The target was a DUF2384 domain-containing protein.

Target sequence: MYPVTVAKVAAALGGTRTLGAVPSTVGELAEAVAHGLPRGVVREIAANAAPRGKEARQVVADLVVSPATLKRNERLSPSASERAERLARVVALAQQALGDADQARIWLNEPHSLLDGRQPIHVAATDLGARQVERILVNIEYGLPI

Starting minibinder sequence: MDEERFEKHRKIIFEAIEEGKLKQLWINDNGYFMARLKGTGQVLKLTAEEAEELAKENGIFKEYYEEAKRKYREKQ

Folding the sequences together gives this model.
Amino acid sequence: MYPVTVAKVAAALGGTRTLGAVPSTVGELAEAVAHGLPRGVVREIAANAAPRGKEARQVVADLVVSPATLKRNERLSPSASERAERLARVVALAQQALGDADQARIWLNEPHSLLDGRQPIHVAATDLGARQVERILVNIEYGLPI
Amino acid sequence: MDEERFEKHRKIIFEAIEEGKLKQLWINDNGYFMARLKGTGQVLKLTAEEAEELAKENGIFKEYYEEAKRKYREKQ
């Protein structure tokens, strides 16, 4: 199940300003990813997910695509777009579950014991890792005391 | 109030307080009180009723509770 609305994922990717035509369904988002997302989504993800500072934002941006590739291309490859959507989904879910953008950013960047002391944003850089992070956030959202 | 859920939250939070591990309390966009625990990344979600009851029972929690309300009002 997709744990957060497509609208919230699209907002984490930069909304209409970055995406142009904003997907309204999971299917439309999947098509946009397969086509290649605009490179501006990388900056938007980093702004939402990273601690303050240019270096910290670059570390998060690097999870999606190299700076050299980003500069050369107006659109991300399908594979980089999949990484971008995955991170955006985790960011959007963190914002939803914690109900505060600053607290979401803090949480994404602090070590978590259920992730073997790793930071959620870095764990979410893989598909399986993102599923682990999403499960934790869903449990927070539903008020489970584990 | 769900009594079973409340008792689980109460136990976790008061044990964390005894160990010096309650790191932060804030009010989210939907009016829930969110408690973050030190060192683990654990976050617990409390209804306003639950948070108020905990504040009546524990003076340290009450300090966090009043701070969270003050910061929330400042953002309104």

All structures and outcomes described here were computational predictions, and none was measured in the laboratory.

## Candidate 1: K45Y

Lys45, on the binder's third strand, hydrogen-bonded to the backbone of target Glu141 and lay against Gly143. K45Y was computed to be strongly unfavorable. Tyrosine kept the glycine contact but lost the hydrogen bond, and the salt bridge from binder Lys23 to target Glu110 also disappeared. A flexible amine probably suited this exposed backbone better than a ring.

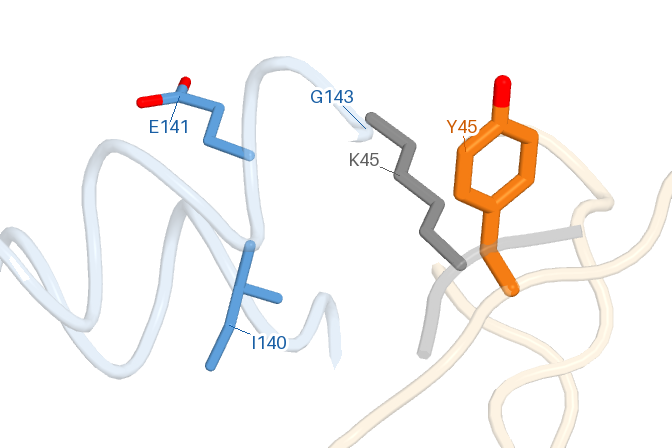
K45Y, with the old side chain in gray, the new one in orange, and target Ile140, Glu141 and Gly143 in blue. Each close-up shows one of several predicted models, with close polar atoms joined by dashes; the text goes by what most predictions agree on, which may be fewer bonds.

## Candidate 2: D29L

D29L altered a binder loop residue that rested on target Gly99 and shared a backbone hydrogen bond with it. The substitution was computed to be unfavorable. Leucine preserved both interactions, so the contacts did not explain the decline.

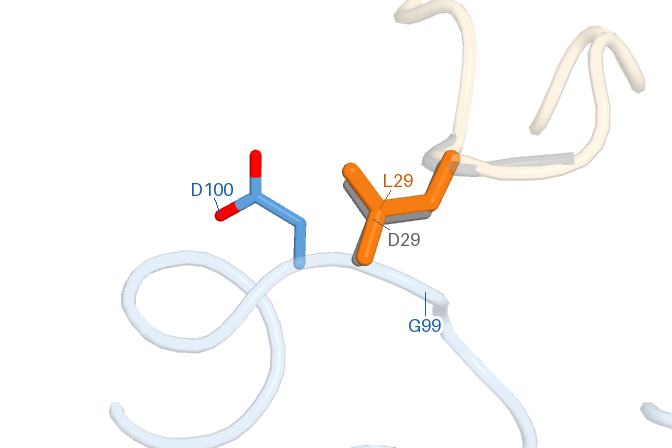
D29L beside target Gly99 and Asp100.

## Candidate 3: K8R and A55V

Lys8, in the binder's first helix, touched target Pro145, whereas Ala55, in its second, had no lasting target contact. Together, K8R and A55V were computed to be neutral and were not retained. Arginine still met the proline, and valine formed no steady contact.

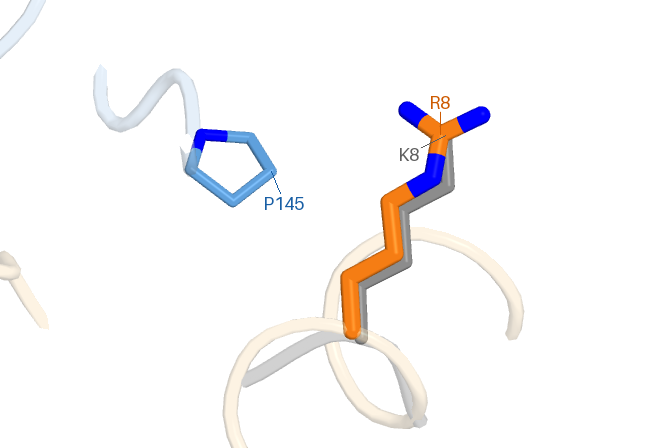
K8R next to target Pro145.

## Candidate 4: R36V

Arg36, on the binder's second strand, hydrogen-bonded to target Gln103 and leaned on Ile106. R36V made no appreciable computed difference and was set aside. Valine lost both contacts, but new ones elsewhere, including those of binder Arg5 and His9 with target Gly143, may have compensated.

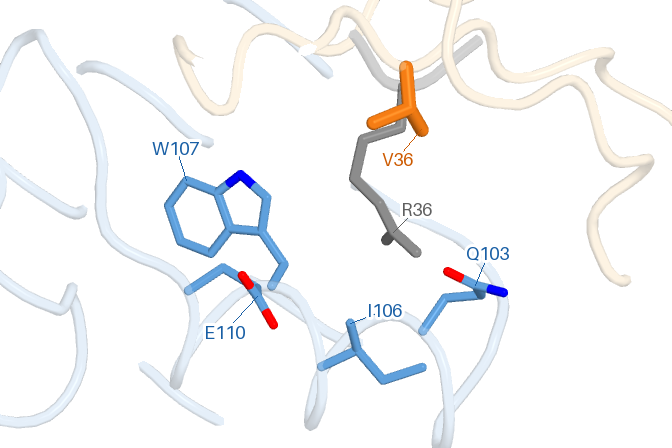
R36V with target Gln103, Ile106, Trp107 and Glu110.

## Candidate 5: V43L

On the binder's third strand, Val43 sat against the hydrophobic target residues Leu98 and Ile140. Its extension through V43L was computed to be unfavorable. Leucine additionally reached target Trp107, but binder Lys8, Lys23 and Asn28 lost contacts, suggesting that the longer side chain disturbed the surrounding fit.

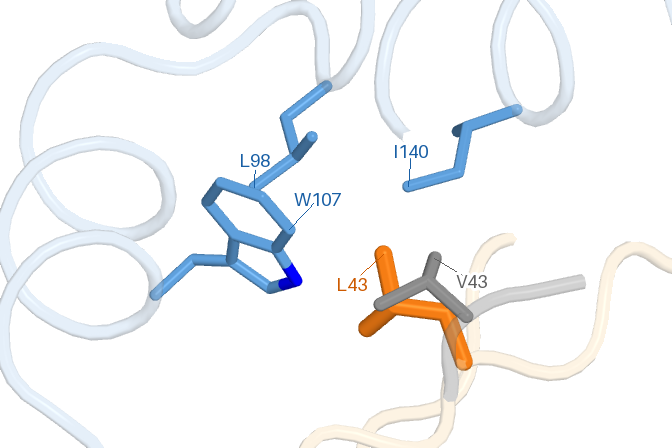
V43L among target Leu98, Trp107 and Ile140.

## Candidate 6: D29G

D29G removed the side chain of binder Asp29, the backbone partner of target Gly99. The computed effect was unfavorable. The hydrogen bond vanished and only a glancing contact remained, perhaps because glycine made the loop too flexible.

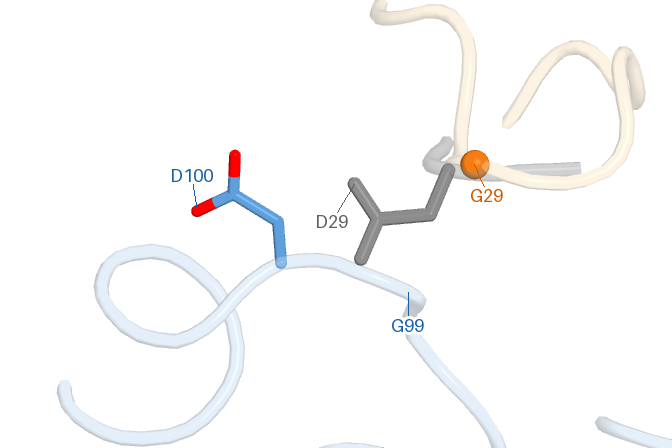
D29G near target Gly99 and Asp100.

## Candidate 7: D29M

With D29M, a long nonpolar side chain replaced the same binder aspartate at target Gly99. This candidate was computed to be unfavorable, although methionine retained both the packing and the backbone bond. Since leucine, glycine and methionine all fell short, aspartate may have helped to shape the binder's own loop, as it often does in turns.

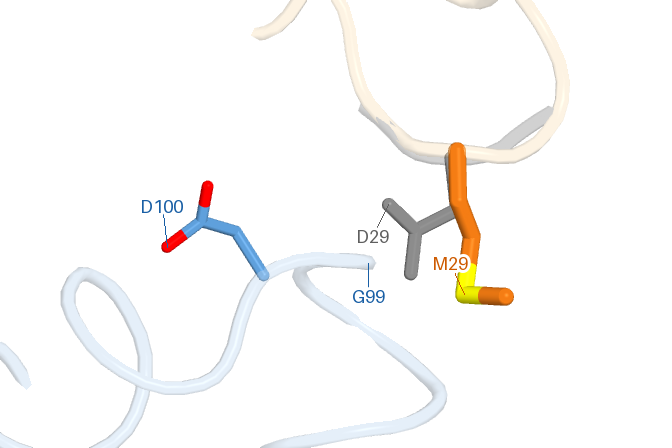
D29M alongside target Gly99 and Asp100.

## Candidate 8: G41I

Gly41, in a binder loop, hydrogen-bonded through its backbone to target Trp107 and His112. G41I was computed to be unfavorable. Isoleucine kept these bonds and pressed against both residues as well as target Leu115 and Ile136. However, the binder shifted, losing contacts with target Pro145 and Glu110, apparently to make room for the added bulk.

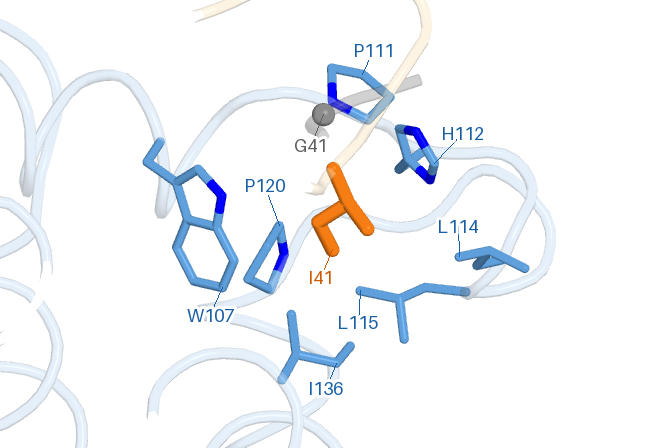
G41I amid target Trp107, His112, Leu115 and Ile136.

## Candidate 9: R36I and G41A

R36I replaced the binder arginine that met target Gln103 and Ile106, while G41A added a methyl group to the glycine bonded to target Trp107 and His112. The pair was computed to be unfavorable. Isoleucine only grazed the tryptophan, and alanine touched the histidine without bonding to it. Crowding of the loop was plausible, but the two effects could not be separated.

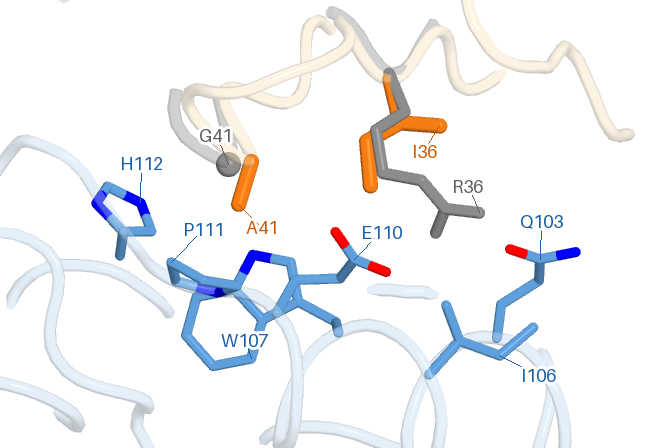
R36I and G41A with target Gln103, Ile106, Trp107 and His112.

## Candidate 10: L44Y

Leu44, on the binder's third strand, contacted Pro145 in the target's C-terminal tail. L44Y was computed to be favorable, and this candidate replaced the starting sequence as the working design. Tyrosine spanned target Pro145 and Ile146 and hydrogen-bonded to the backbone of the latter. A ring with a polar tip probably suited a tail offering both nonpolar side chains and exposed backbone.

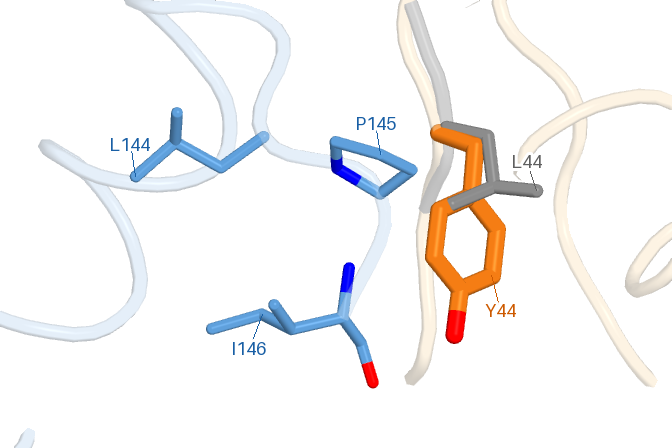
L44Y beside target Leu144, Pro145 and Ile146.

## Candidate 11: K8A and I12V

K8A and I12V shortened two side chains of the binder's first helix, both of which touched target Pro145. Computed to be favorable, the pair entered the working design. Both smaller residues still reached the proline, while binder Trp26 lost its contacts with target Leu98. The tail may have settled more easily against a trimmed helix, although neither substitution could be credited alone.

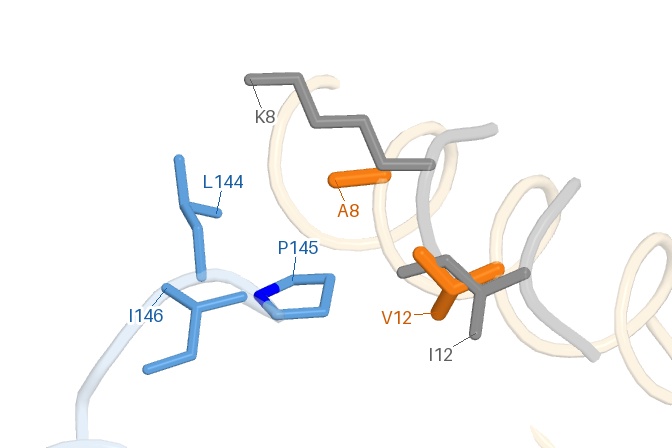
K8A and I12V with target Leu144, Pro145 and Ile146.

## Candidate 12: W26Q

Trp26, on the binder's first strand, now rested only against target Gln103. W26Q was computed to be neutral, leaving the working design unchanged. Glutamine maintained that contact, which suggested that the large indole ring was dispensable.

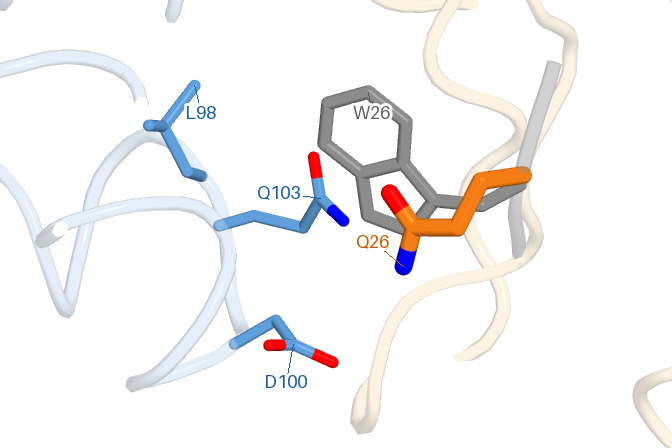
W26Q near target Leu98, Asp100 and Gln103.

## Candidate 13: G41V

G41V put a branched side chain on binder Gly41, whose backbone bonded to target Trp107 and His112. The computed result was strongly unfavorable. Valine kept the bonds and gained contacts extending to target Leu114, Leu115 and Ile136, but binder Ala8 and Val12 parted from target Pro145. As with isoleucine, local packing seemed to come at the expense of the wider interface.

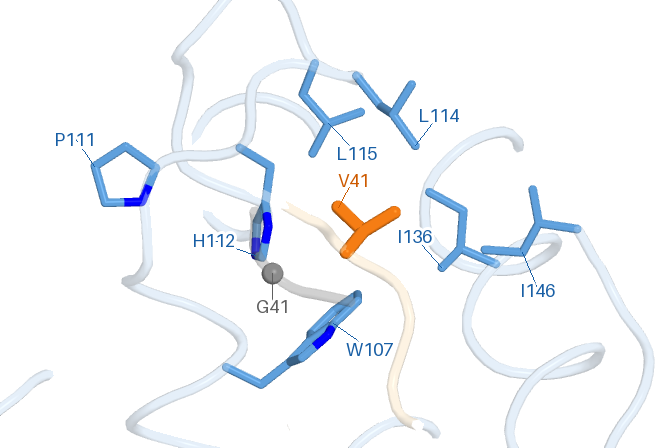
G41V among target Trp107, His112, Leu114, Leu115 and Ile136.

## Candidate 14: R36H

In the working design, binder Arg36 hydrogen-bonded to both the side chain and backbone of target Gln103. R36H was computed to be unfavorable. Histidine lay against target Trp107 and Glu110 instead, and interactions with target Pro145 and Gly99 were lost elsewhere. Because valine had been tolerated in the starting design, an awkward fit of the ring may have mattered more than the missing bonds.

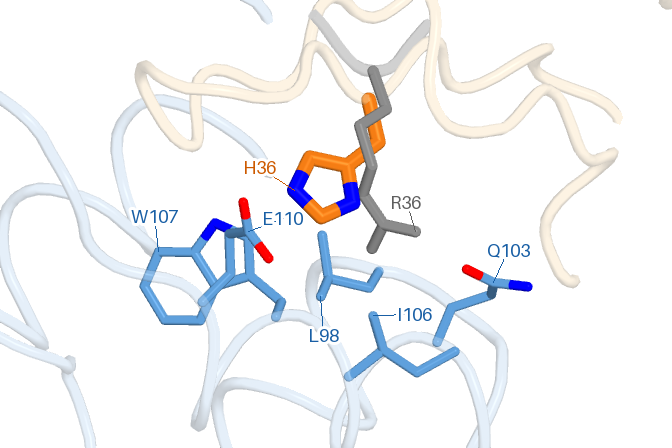
R36H with target Gln103, Trp107 and Glu110.

## Candidate 15: Q24H

Gln24, on the binder's first strand, only brushed target Gln103. The effect of Q24H was computed to be unfavorable. Histidine gained a hydrogen bond to that residue, but binder Arg36 lost its bond to the same residue's backbone, and binder Lys23 lost its salt bridge. The new bond probably cost more than it supplied.

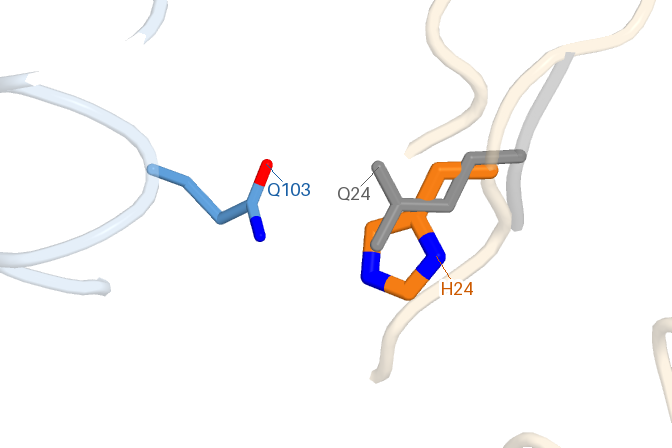
Q24H next to target Gln103.

## Candidate 16: N28F

Asn28, also on the binder's first strand, touched target Leu98 and Gly99 and hydrogen-bonded to the leucine's backbone. N28F was computed to be strongly unfavorable. Phenylalanine kept the packing without the bond, and neighboring binder Asp29 came away from target Gly99, as though the ring had wedged the backbones apart.

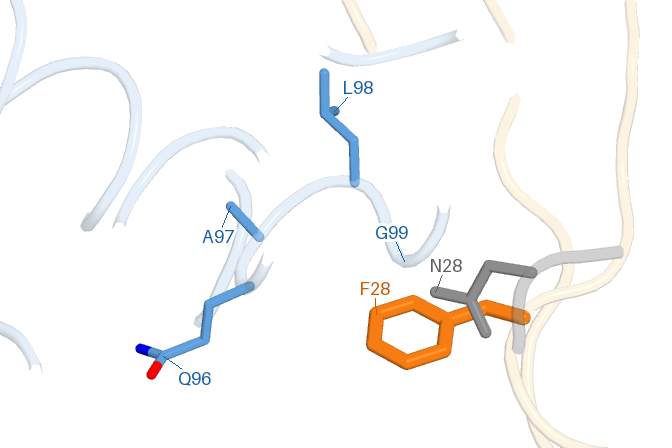
N28F beside target Gln96, Ala97, Leu98 and Gly99.

## Candidate 17: N28E

N28E introduced a longer, charged side chain where binder Asn28 met target Leu98 and Gly99. The computed outcome was strongly unfavorable. Glutamate touched only the glycine, and binder Asp29 again lost its backbone pairing. Neither replacement side chain could donate a hydrogen bond, so this site appeared to prefer a compact donor.

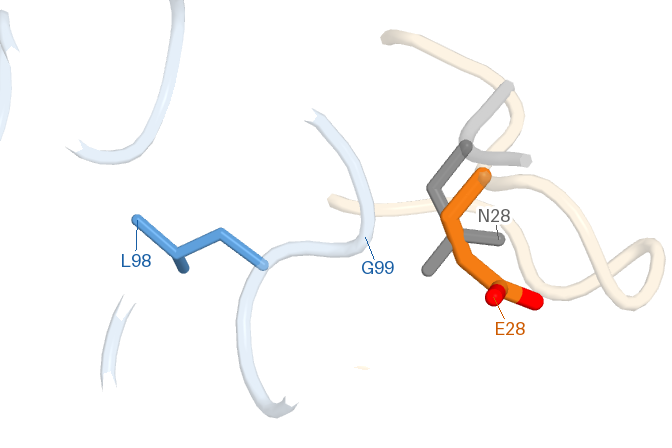
N28E near target Leu98 and Gly99.

## Candidate 18: R36L and G41S

R36L removed the binder arginine bonded to target Gln103, and G41S altered the glycine bonded to target Trp107 and His112. Together they were computed to be strongly unfavorable. Leucine scarcely reached the target, serine exchanged the histidine bond for one to the backbone of target Pro111, and the binder's first helix lost contact with target Pro145. This resembled the disturbance from other glycine replacements, although leucine could also have contributed.

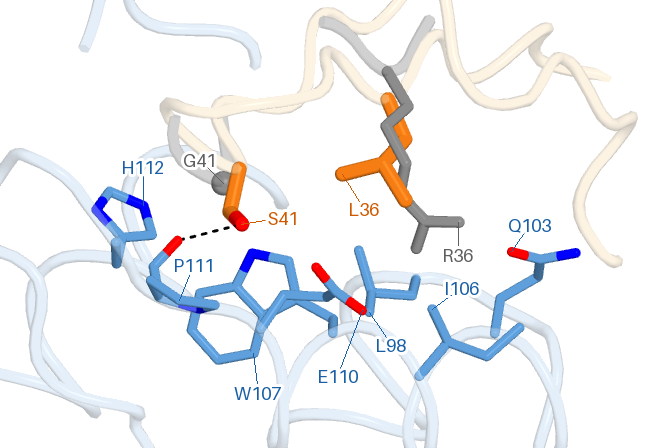
R36L and G41S with target Gln103, Ile106, Trp107, Pro111 and His112.

## Candidate 19: W26Y

W26Y exchanged binder Trp26, lying against target Gln103, for a smaller aromatic residue. It was computed to be favorable and was retained. Tyrosine kept that contact and hydrogen-bonded to the backbone of target Leu98, while binder Gln24 gained a bond to target Gln103. The rigid phenol may have positioned a donor better than either tryptophan or glutamine did.

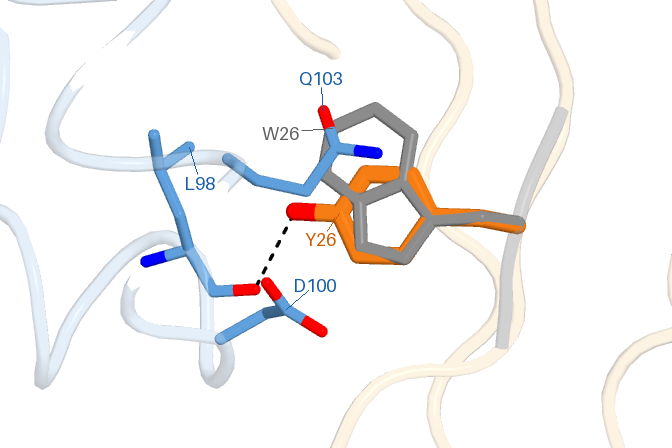
W26Y alongside target Leu98, Asp100 and Gln103.

## The resulting design and the target's preferences

The best design combined K8A, I12V, W26Y and L44Y. It was computed to be far more favorable than the starting design, and its interface was predicted with confidence.

Final sequence: MDEERFEAHRKVIFEAIEEGKLKQLYINDNGYFMARLKGTGQVYKLTAEEAEELAKENGIFKEYYEEAKRKYREKQ

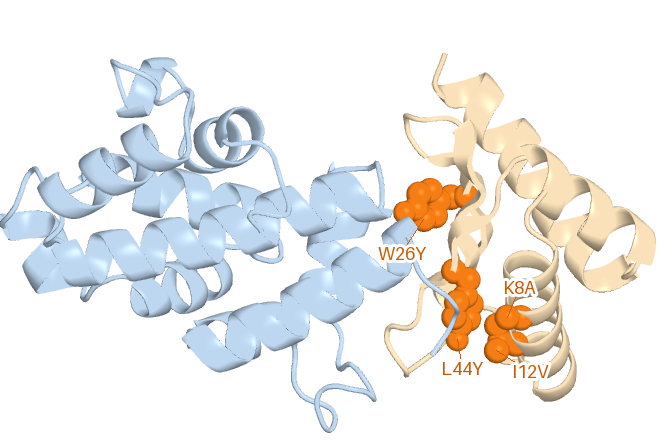
The whole final complex, with the target in pale blue, the binder in pale orange and the substituted side chains as orange spheres.

The predictions favored tyrosine at binder positions 26 and 44, where a ring could combine packing with hydrogen bonding to the target backbone, although Tyr44 kept only its contact with target Pro145 in the final model. They also favored small nonpolar residues, tested as a pair, at binder positions 8 and 12 facing that proline.

Elsewhere in the binder, they favored keeping compact, polar Asn28 and Asp29 at target Gly99, Gly41 at target Trp107 and His112, Val43 on target Leu98 and Ile140, and flexible Lys45 at target Glu141. Near target Gln103, binder Gln24 and Arg36 were each preferred to histidine, though position 36 tolerated valine. Above all, the predictions argued against extra bulk at binder positions 28, 41 and 43, where larger side chains cost interactions elsewhere even when they gained contacts of their own.